Designing a minibinder against a Chitinophagaceae helix-turn-helix protein

The target is a helix-turn-helix protein from Chitinophagaceae, and the sequence used here may be a single domain of it.

Target sequence: MARKAKQKVVIQTISDKEIDAIHLAIGKMLKERREALNATIDDFAYQVNISRSGLIRIEKGQDLTLRSLLKVVRGLGTTPEELFSAIPHKSSK

Starting binder, 67 residues: SVFRGYLEWFKAEGQREFPAFKRELAEAERYPGAVHTAREIARMRREARDFERWPAVMDRLIAEFDQ

Predicted structure:
Amino acid sequence: MARKAKQKVVIQTISDKEIDAIHLAIGKMLKERREALNATIDDFAYQVNISRSGLIRIEKGQDLTLRSLLKVVRGLGTTPEELFSAIPHKSSK
Amino acid sequence: SVFRGYLEWFKAEGQREFPAFKRELAEAERYPGAVHTAREIARMRREARDFERWPAVMDRLIAEFDQ
């Protein structure tokens, strides 16, 4: 029965619903930036080496992984730091 | 804040992805040409460097966001 610590409660303060909302915001921003480059889904997915269906899901706020994020930001000509700094961080807009 | 919590969560997710990816890269390097071309392996090496830098990138973002 150790009080082995507080069980690192801090590791879980964000809910799945909150994660989903942020992923929706990221996906929207990625889509808008892709469209600003006049790139179609097909051309952009090929350029960044992600499947067409994978890119569609990412833009809908689904299935984002670090590996896929890094590929997309490279295709957009930006960095993860700039992208995350640009995301609205209020609960909802 | 919720976004700071997200950054911490996503940092942890990337760290969880990395061991499996490193294993994939090590296998590709051990058997070059079997499944991955040399060009694909070079891309995977670049991605591995991105994974290695990721915790520091996220720590900086979290520190700036928390102010």

The site is mostly helical. It includes the target's hydrophobic Ile14, Ile19, Ile22, Leu66, Leu70 and Phe84, along with His23 and the charged Arg67, Arg74 and Glu81. The binder meets it with two helices. All structures and outcomes here are computed, and none has been checked by experiment. Each variant makes one or more swaps in the incumbent, the best design so far, and is compared with it.

1. What does V2H+F3Y+W9L do to the binder's first helix? Prediction: The variant scores below the starting design, which remains the incumbent. His2 adds a hydrogen bond to the target's Glu18, and Tyr3 makes one to the backbone of target Phe84. However, where Trp9 covers the target's Ile14, Ile19 and His23, Leu9 reaches only Ile19. The lost packing may outweigh the new bonds.

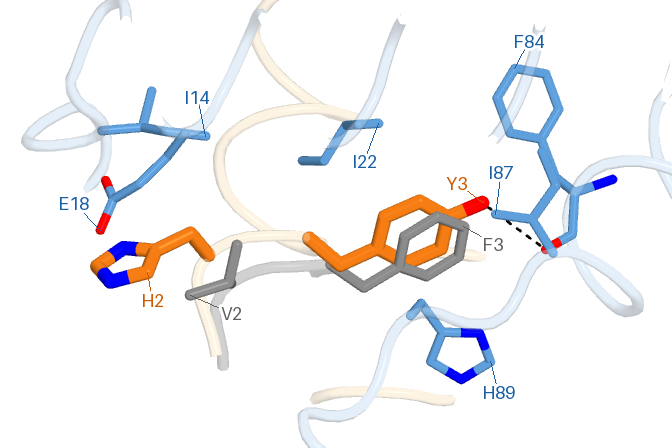
F3Y and V2H near target Glu18, Ile22, Phe84 and His89, with old side chains in gray, new ones in orange and target residues in blue. These views use one predicted model apiece and draw its polar contacts as dashes; the text goes by what most predictions agree on, which may be fewer bonds.

2. How does F10L+E17I+E47Q fare? Prediction: It scores far below the incumbent and cannot be placed reliably on the target. In the incumbent, Phe10 lies against target Leu64, Thr65, Leu66, Leu69 and Phe84, Glu17 hydrogen-bonds to the target backbone at Leu66 and Arg67, and Glu47 forms a salt bridge with that arginine. All three change together, so the loss cannot be assigned to one.

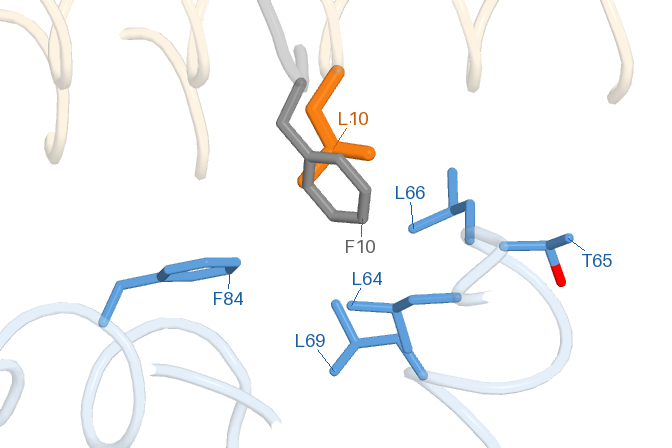
F10L beside target Leu64, Thr65, Leu66, Leu69 and Phe84.

3. What about F10Q+E17Q+E47D, at the same positions? Prediction: This combination scores below the incumbent. The binder's Gln10 only grazes the hydrophobic patch, Gln17 lacks the backbone hydrogen bonds, and Asp47 pairs with target Arg74 in place of Arg67. Glutamine probably replaces neither the ring's nonpolar surface nor the carboxylate's hold on the backbone.

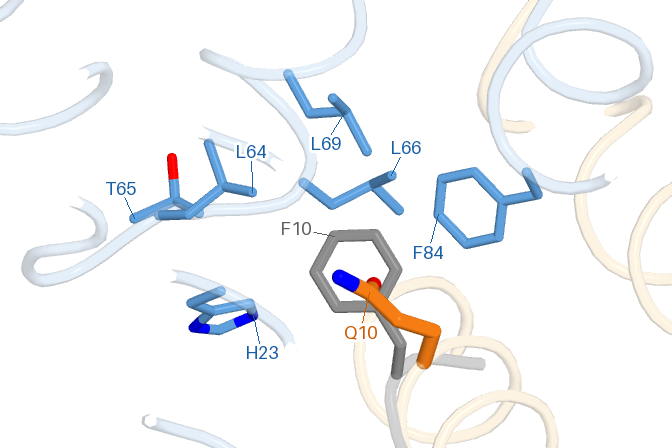
F10Q with target His23, Leu66, Leu69 and Phe84.

4. What happens with W9R alone? Prediction: The variant scores far below the incumbent. Arg9 keeps contact with target Ile19 but gives up Ile14 and His23, and the binder's Phe3 comes away from target Phe84. This single swap shows that position 9 matters, likely because a broad, flat indole covers this largely nonpolar surface better than a flexible, charged chain.

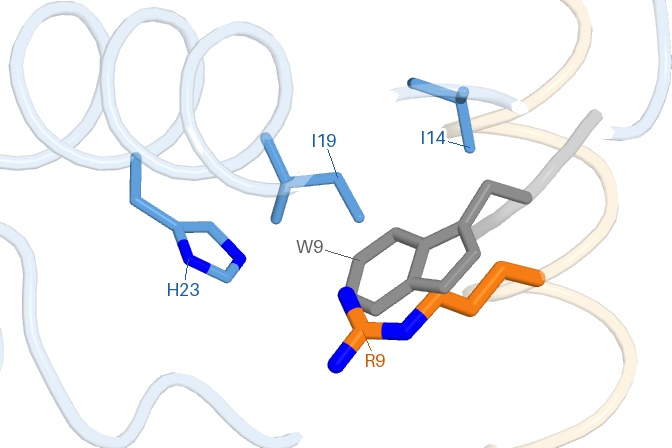
W9R facing target Ile14, Ile19 and His23.

5. Where does F3Y+R43I+F65N land? Prediction: It scores about level with the incumbent and is not kept. Tyr3 gains a hydrogen bond to the backbone of target Phe84 but leaves Ile87 and His89. In the binder's second helix, Ile43 settles against target Asn49, while Asn65 loses the old ring's contact with target His89. The gains and losses may cancel.

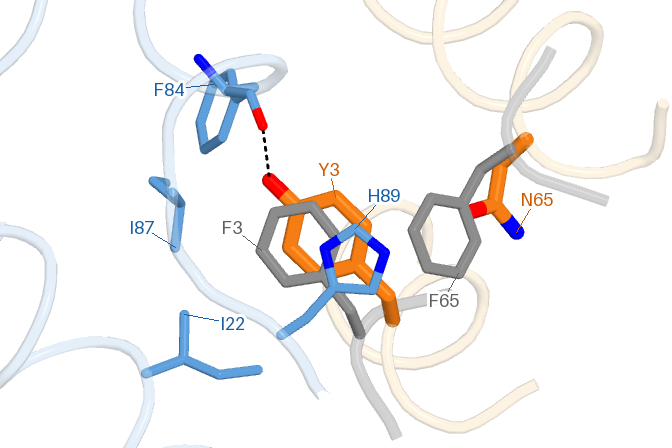
F3Y and F65N around target Ile22, Phe84, Ile87 and His89.

6. What comes of Y6M+W9V+F51V? Prediction: The result scores far below the incumbent, with no dependable binding arrangement. Before the swaps, Tyr6 and Trp9 cover the target's isoleucine cluster, Tyr6 hydrogen-bonds to target His23, and Phe51 rests on target Leu66 and Arg67. Removing all three rings plausibly strips too much packing from the two helices.

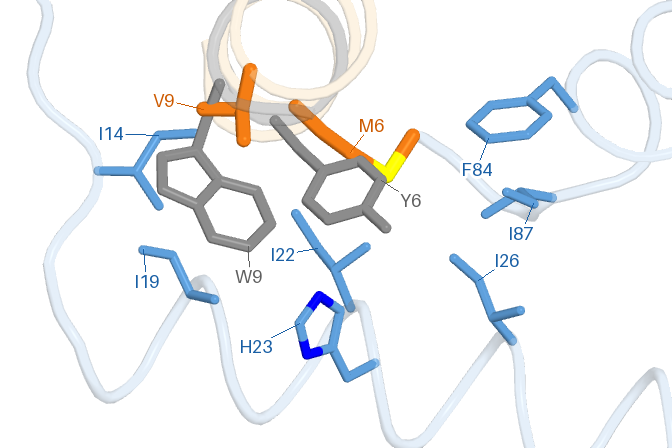
Y6M and W9V among target Ile14, Ile19, Ile22, His23 and Ile26.

7. How does W54F, in the second helix, compare? Prediction: It scores above the incumbent and takes its place. Trp54 touches target Leu66, Pro80 and Phe84, whereas Phe54 keeps only Leu66, and the binder's nearby Phe51 now also reaches target Leu70. The smaller ring may let the helix seat more comfortably, though the contacts alone do not explain the gain.

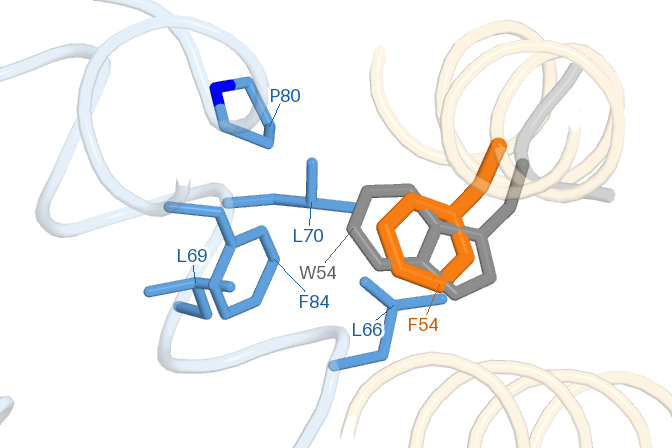
W54F with target Leu66, Leu69, Leu70, Pro80 and Phe84.

8. What is the effect of D50G+F51W+F65Y? Prediction: This variant scores far below the new incumbent. Gly50 gives up the salt bridge to target Arg74, and both it and Trp51 lose their hold on target Leu70. Tyr65 still meets target His89, but the binder's Glu17 loses its backbone hydrogen bonds. Glycine also tends to destabilize helices, which could add to the cost.

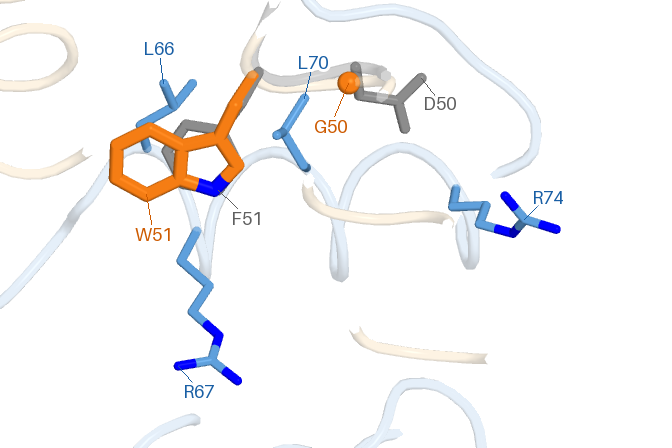
F51W and D50G opposite target Leu66, Arg67, Leu70 and Arg74.

9. What follows from L7D+F51I+F54L? Prediction: It scores far below the incumbent, and its position on the target is uncertain. In the incumbent, Leu7 touches target Phe84, while Phe51 and Phe54 share target Leu66. A charge beside the target's aromatic ring and smaller side chains around its leucine could each be responsible.

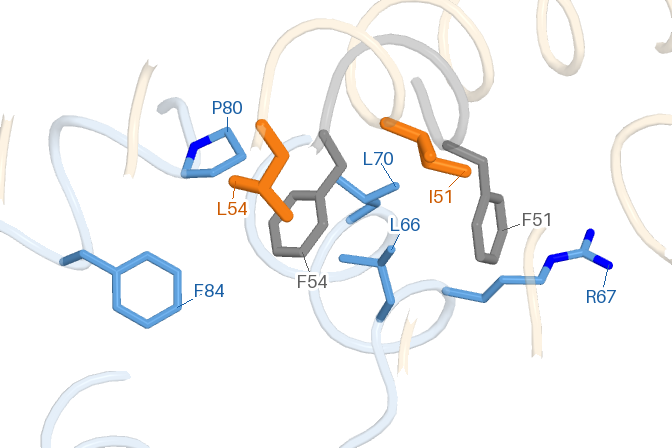
F51I and F54L near target Leu66, Arg67, Leu70 and Phe84.

10. How does the binder respond to F10V+E17L+M58Y? Prediction: The variant scores far below the incumbent, and no trustworthy complex emerges. Valine has much less reach than Phe10 across the patch around target Leu66, and leucine cannot make the side-chain hydrogen bonds of Glu17. Tyrosine also adds bulk where Met58 meets target Phe84. Any of these may contribute.

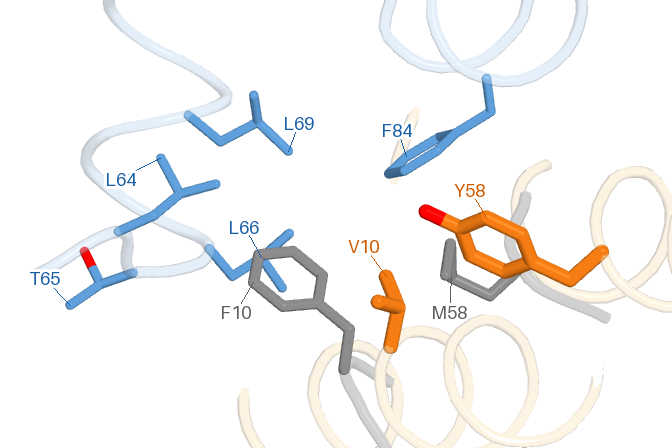
F10V and M58Y beside target Leu64, Leu66, Leu69 and Phe84.

11. What does R43F change? Prediction: It scores roughly even with the incumbent, so Arg43 stays. The ring keeps the contact with target Asn49 and adds Val48. Elsewhere, the binder's Glu47 gains a salt bridge to target Lys71, while its Phe51 loses target Leu70. Position 43 appears tolerant, with little to gain from extra nonpolar surface.

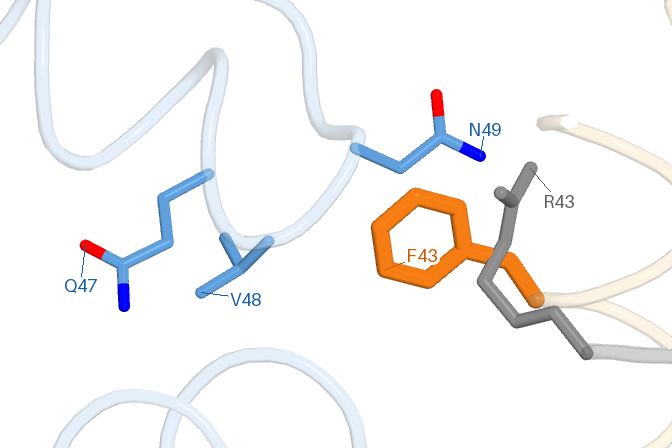
R43F next to target Gln47, Val48 and Asn49.

12. Where does G5D+Y6W+P55F stand? Prediction: It scores above the incumbent, and all three swaps carry forward. Trp6 retains the tyrosine's contacts, including the hydrogen bond to target His23, and both it and Asp5 now lie against target Ile14. Phe55 reaches target Leu66, where proline has no lasting contact. Replacing glycine and proline may also steady the helices, but no swap is tested alone.

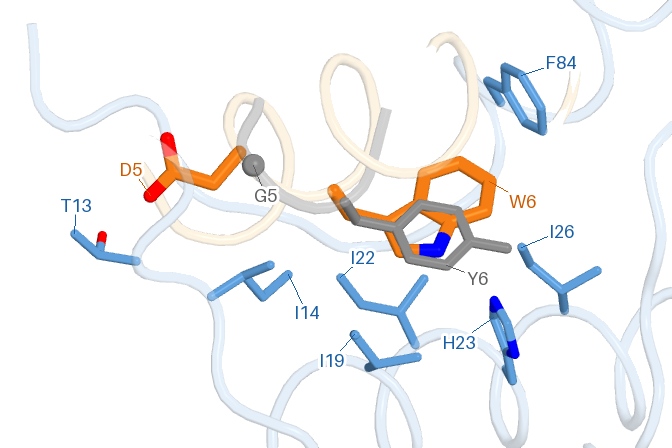
Y6W and G5D with target Thr13, Ile14, Ile22, His23 and Phe84.

13. What happens with S1P+E24D+F51P? Prediction: The design scores far below the incumbent. The shorter Asp24 loses the salt bridge to target Arg67, and Pro51 leaves target Leu66 and Arg67, keeping only Leu70. The binder's first residue has little contact either way. A looser hold around the arginine and a proline within the second helix are both plausible causes.

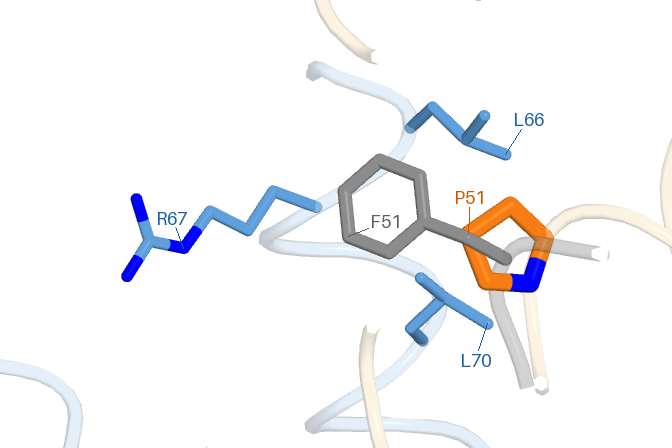
F51P facing target Leu66, Arg67 and Leu70.

14. How does F21D fare on its own? Prediction: It scores far below the incumbent. Phe21 leans on target Arg67, and Asp21 forms a salt bridge with it instead. Meanwhile the binder's Glu24 loses its own bridge to that arginine, and Glu17 loses its hydrogen bond to the backbone of target Leu66. The added acid seems to compete with those already there.

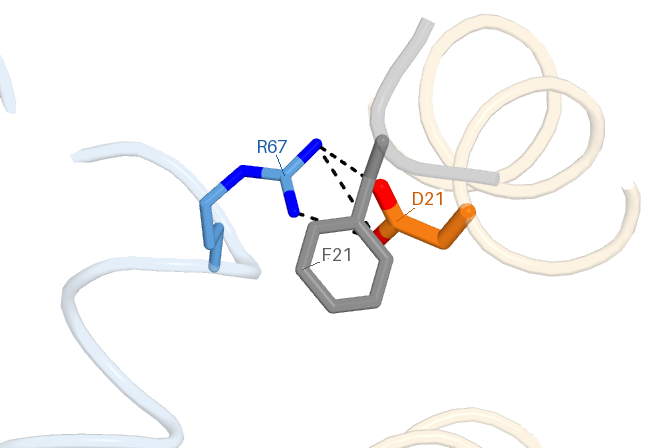
F21D beside target Arg67.

15. What about K11L+F21H+E52P? Prediction: Scoring above the incumbent, this variant replaces it. His21 hydrogen-bonds to target Arg67, apparently without displacing the binder's Glu17 or Glu24, although its Glu47 trades that arginine for target Leu70. The binder's Trp6 also gains target Ile87, and Arg53 gains target Pro80. Positions 11 and 52 have no consistent target contact before or after, but they could act indirectly, so the credit belongs to the set.

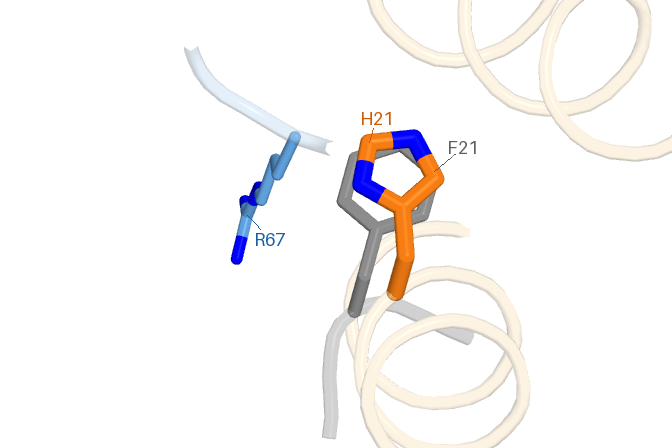
F21H beside target Arg67.

16. What results from F3M+E17D+F54D? Prediction: It scores far below the incumbent, and the binder shifts on the target. By now Phe54 nestles among target Leu66, Leu69, Leu70, Val73, Pro80 and Phe84, of which Asp54 keeps only Leu70 and Pro80. Asp17 exchanges the backbone hydrogen bonds for a salt bridge to target Arg67, while Met3 preserves the old ring's contacts. Charge in a hydrophobic pocket and the shorter reach at position 17 are the likelier costs.

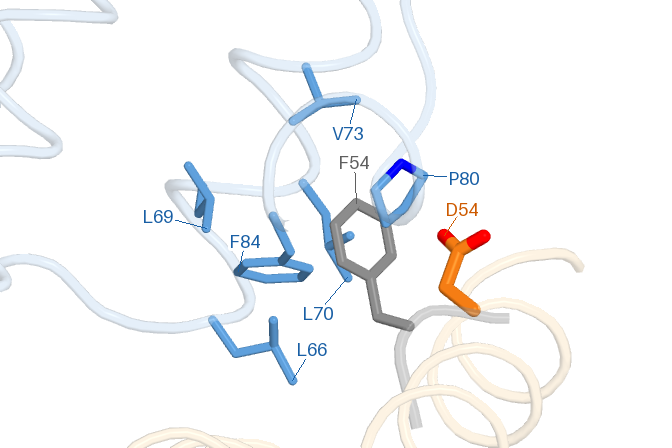
F54D among target Leu66, Leu69, Leu70, Val73, Pro80 and Phe84.

17. What does F3D do by itself? Prediction: The variant scores far below the incumbent and has no reliable placement. Phe3, near the start of the first helix, rests against target Ile87 and His89. A short, charged aspartate presumably cannot cover that surface and is costly to shield from water.

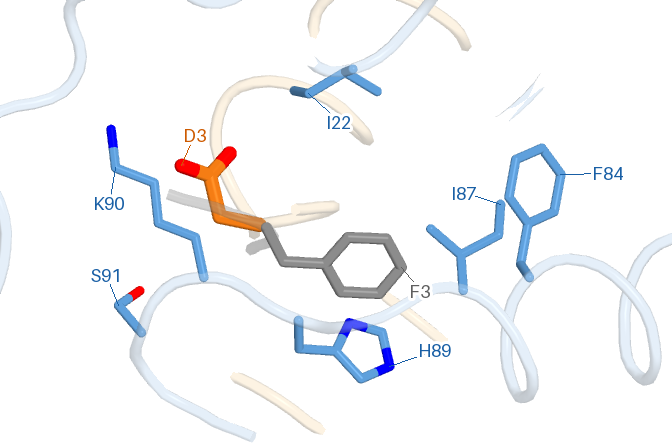
F3D near target Ile22, Phe84, Ile87 and His89.

18. How does F3E+F10L+F54I compare? Prediction: It scores far below the incumbent, leaving the binding geometry unresolved. The swaps remove binder rings from three target patches: Phe3 by Ile87, Phe10 by Leu64 and Leu69, and Phe54 by Val73 and Pro80. The result fits a preference for aromatic side chains, although the acid at position 3 might account for it alone.

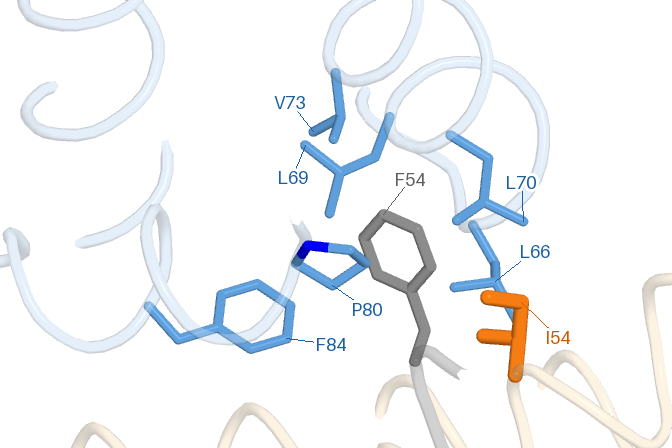
F54I among target Leu66, Leu69, Leu70, Val73, Pro80 and Phe84.

The best design overall is variant 15, which carries G5D+Y6W+K11L+F21H+E52P+W54F+P55F. It scores far above the starting design, and its interface is predicted with confidence.

Final sequence: SVFRDWLEWFLAEGQREFPAHKRELAEAERYPGAVHTAREIARMRREARDFPRFFAVMDRLIAEFDQ

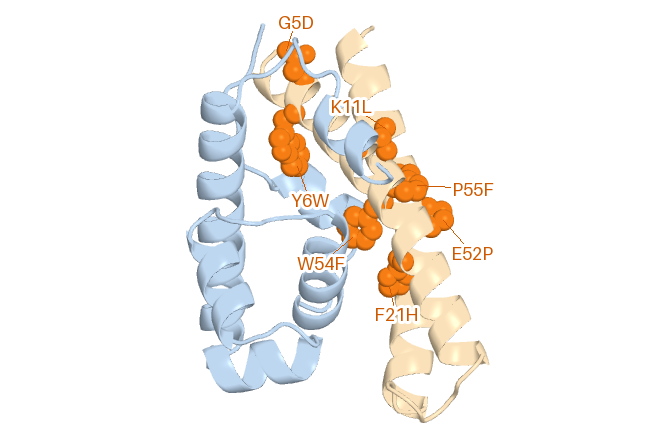
The whole final complex, with the target in pale blue, the binder in pale orange and the side chains that differ from the start as orange spheres.

What does this target want from a binder? The predictions favor broad aromatic coverage from both helices. In the first, Trp6 and Trp9 cover the target's isoleucine cluster and His23, Phe3 meets target Ile87 and His89, and Phe10 sits by target Leu64 and Leu69. In the second, Phe51, Phe54 and Phe55 surround target Leu66. Single swaps support phenylalanine over aspartate at position 3, tryptophan over arginine at 9, and phenylalanine over tryptophan at 54, so larger is not always better. Evidence for the other rings comes from combined swaps.

Around this core, the predictions favor well-placed polar groups: Glu17 on the target backbone at Leu66 and Arg67, His21 and Glu24 at target Arg67, and Asp50 at target Arg74. Binder position 43 seems to allow more freedom.

The predictions disfavor charged residues in place of the core rings and an extra acid at position 21, even though it forms a salt bridge. Variants that replace Phe10, Glu17 or Phe51 all score lower, though always with other swaps present. Glycine at 50 and proline at 51, both facing the target, also appear only in losing variants, whereas proline is tolerated at 52, outside the interface.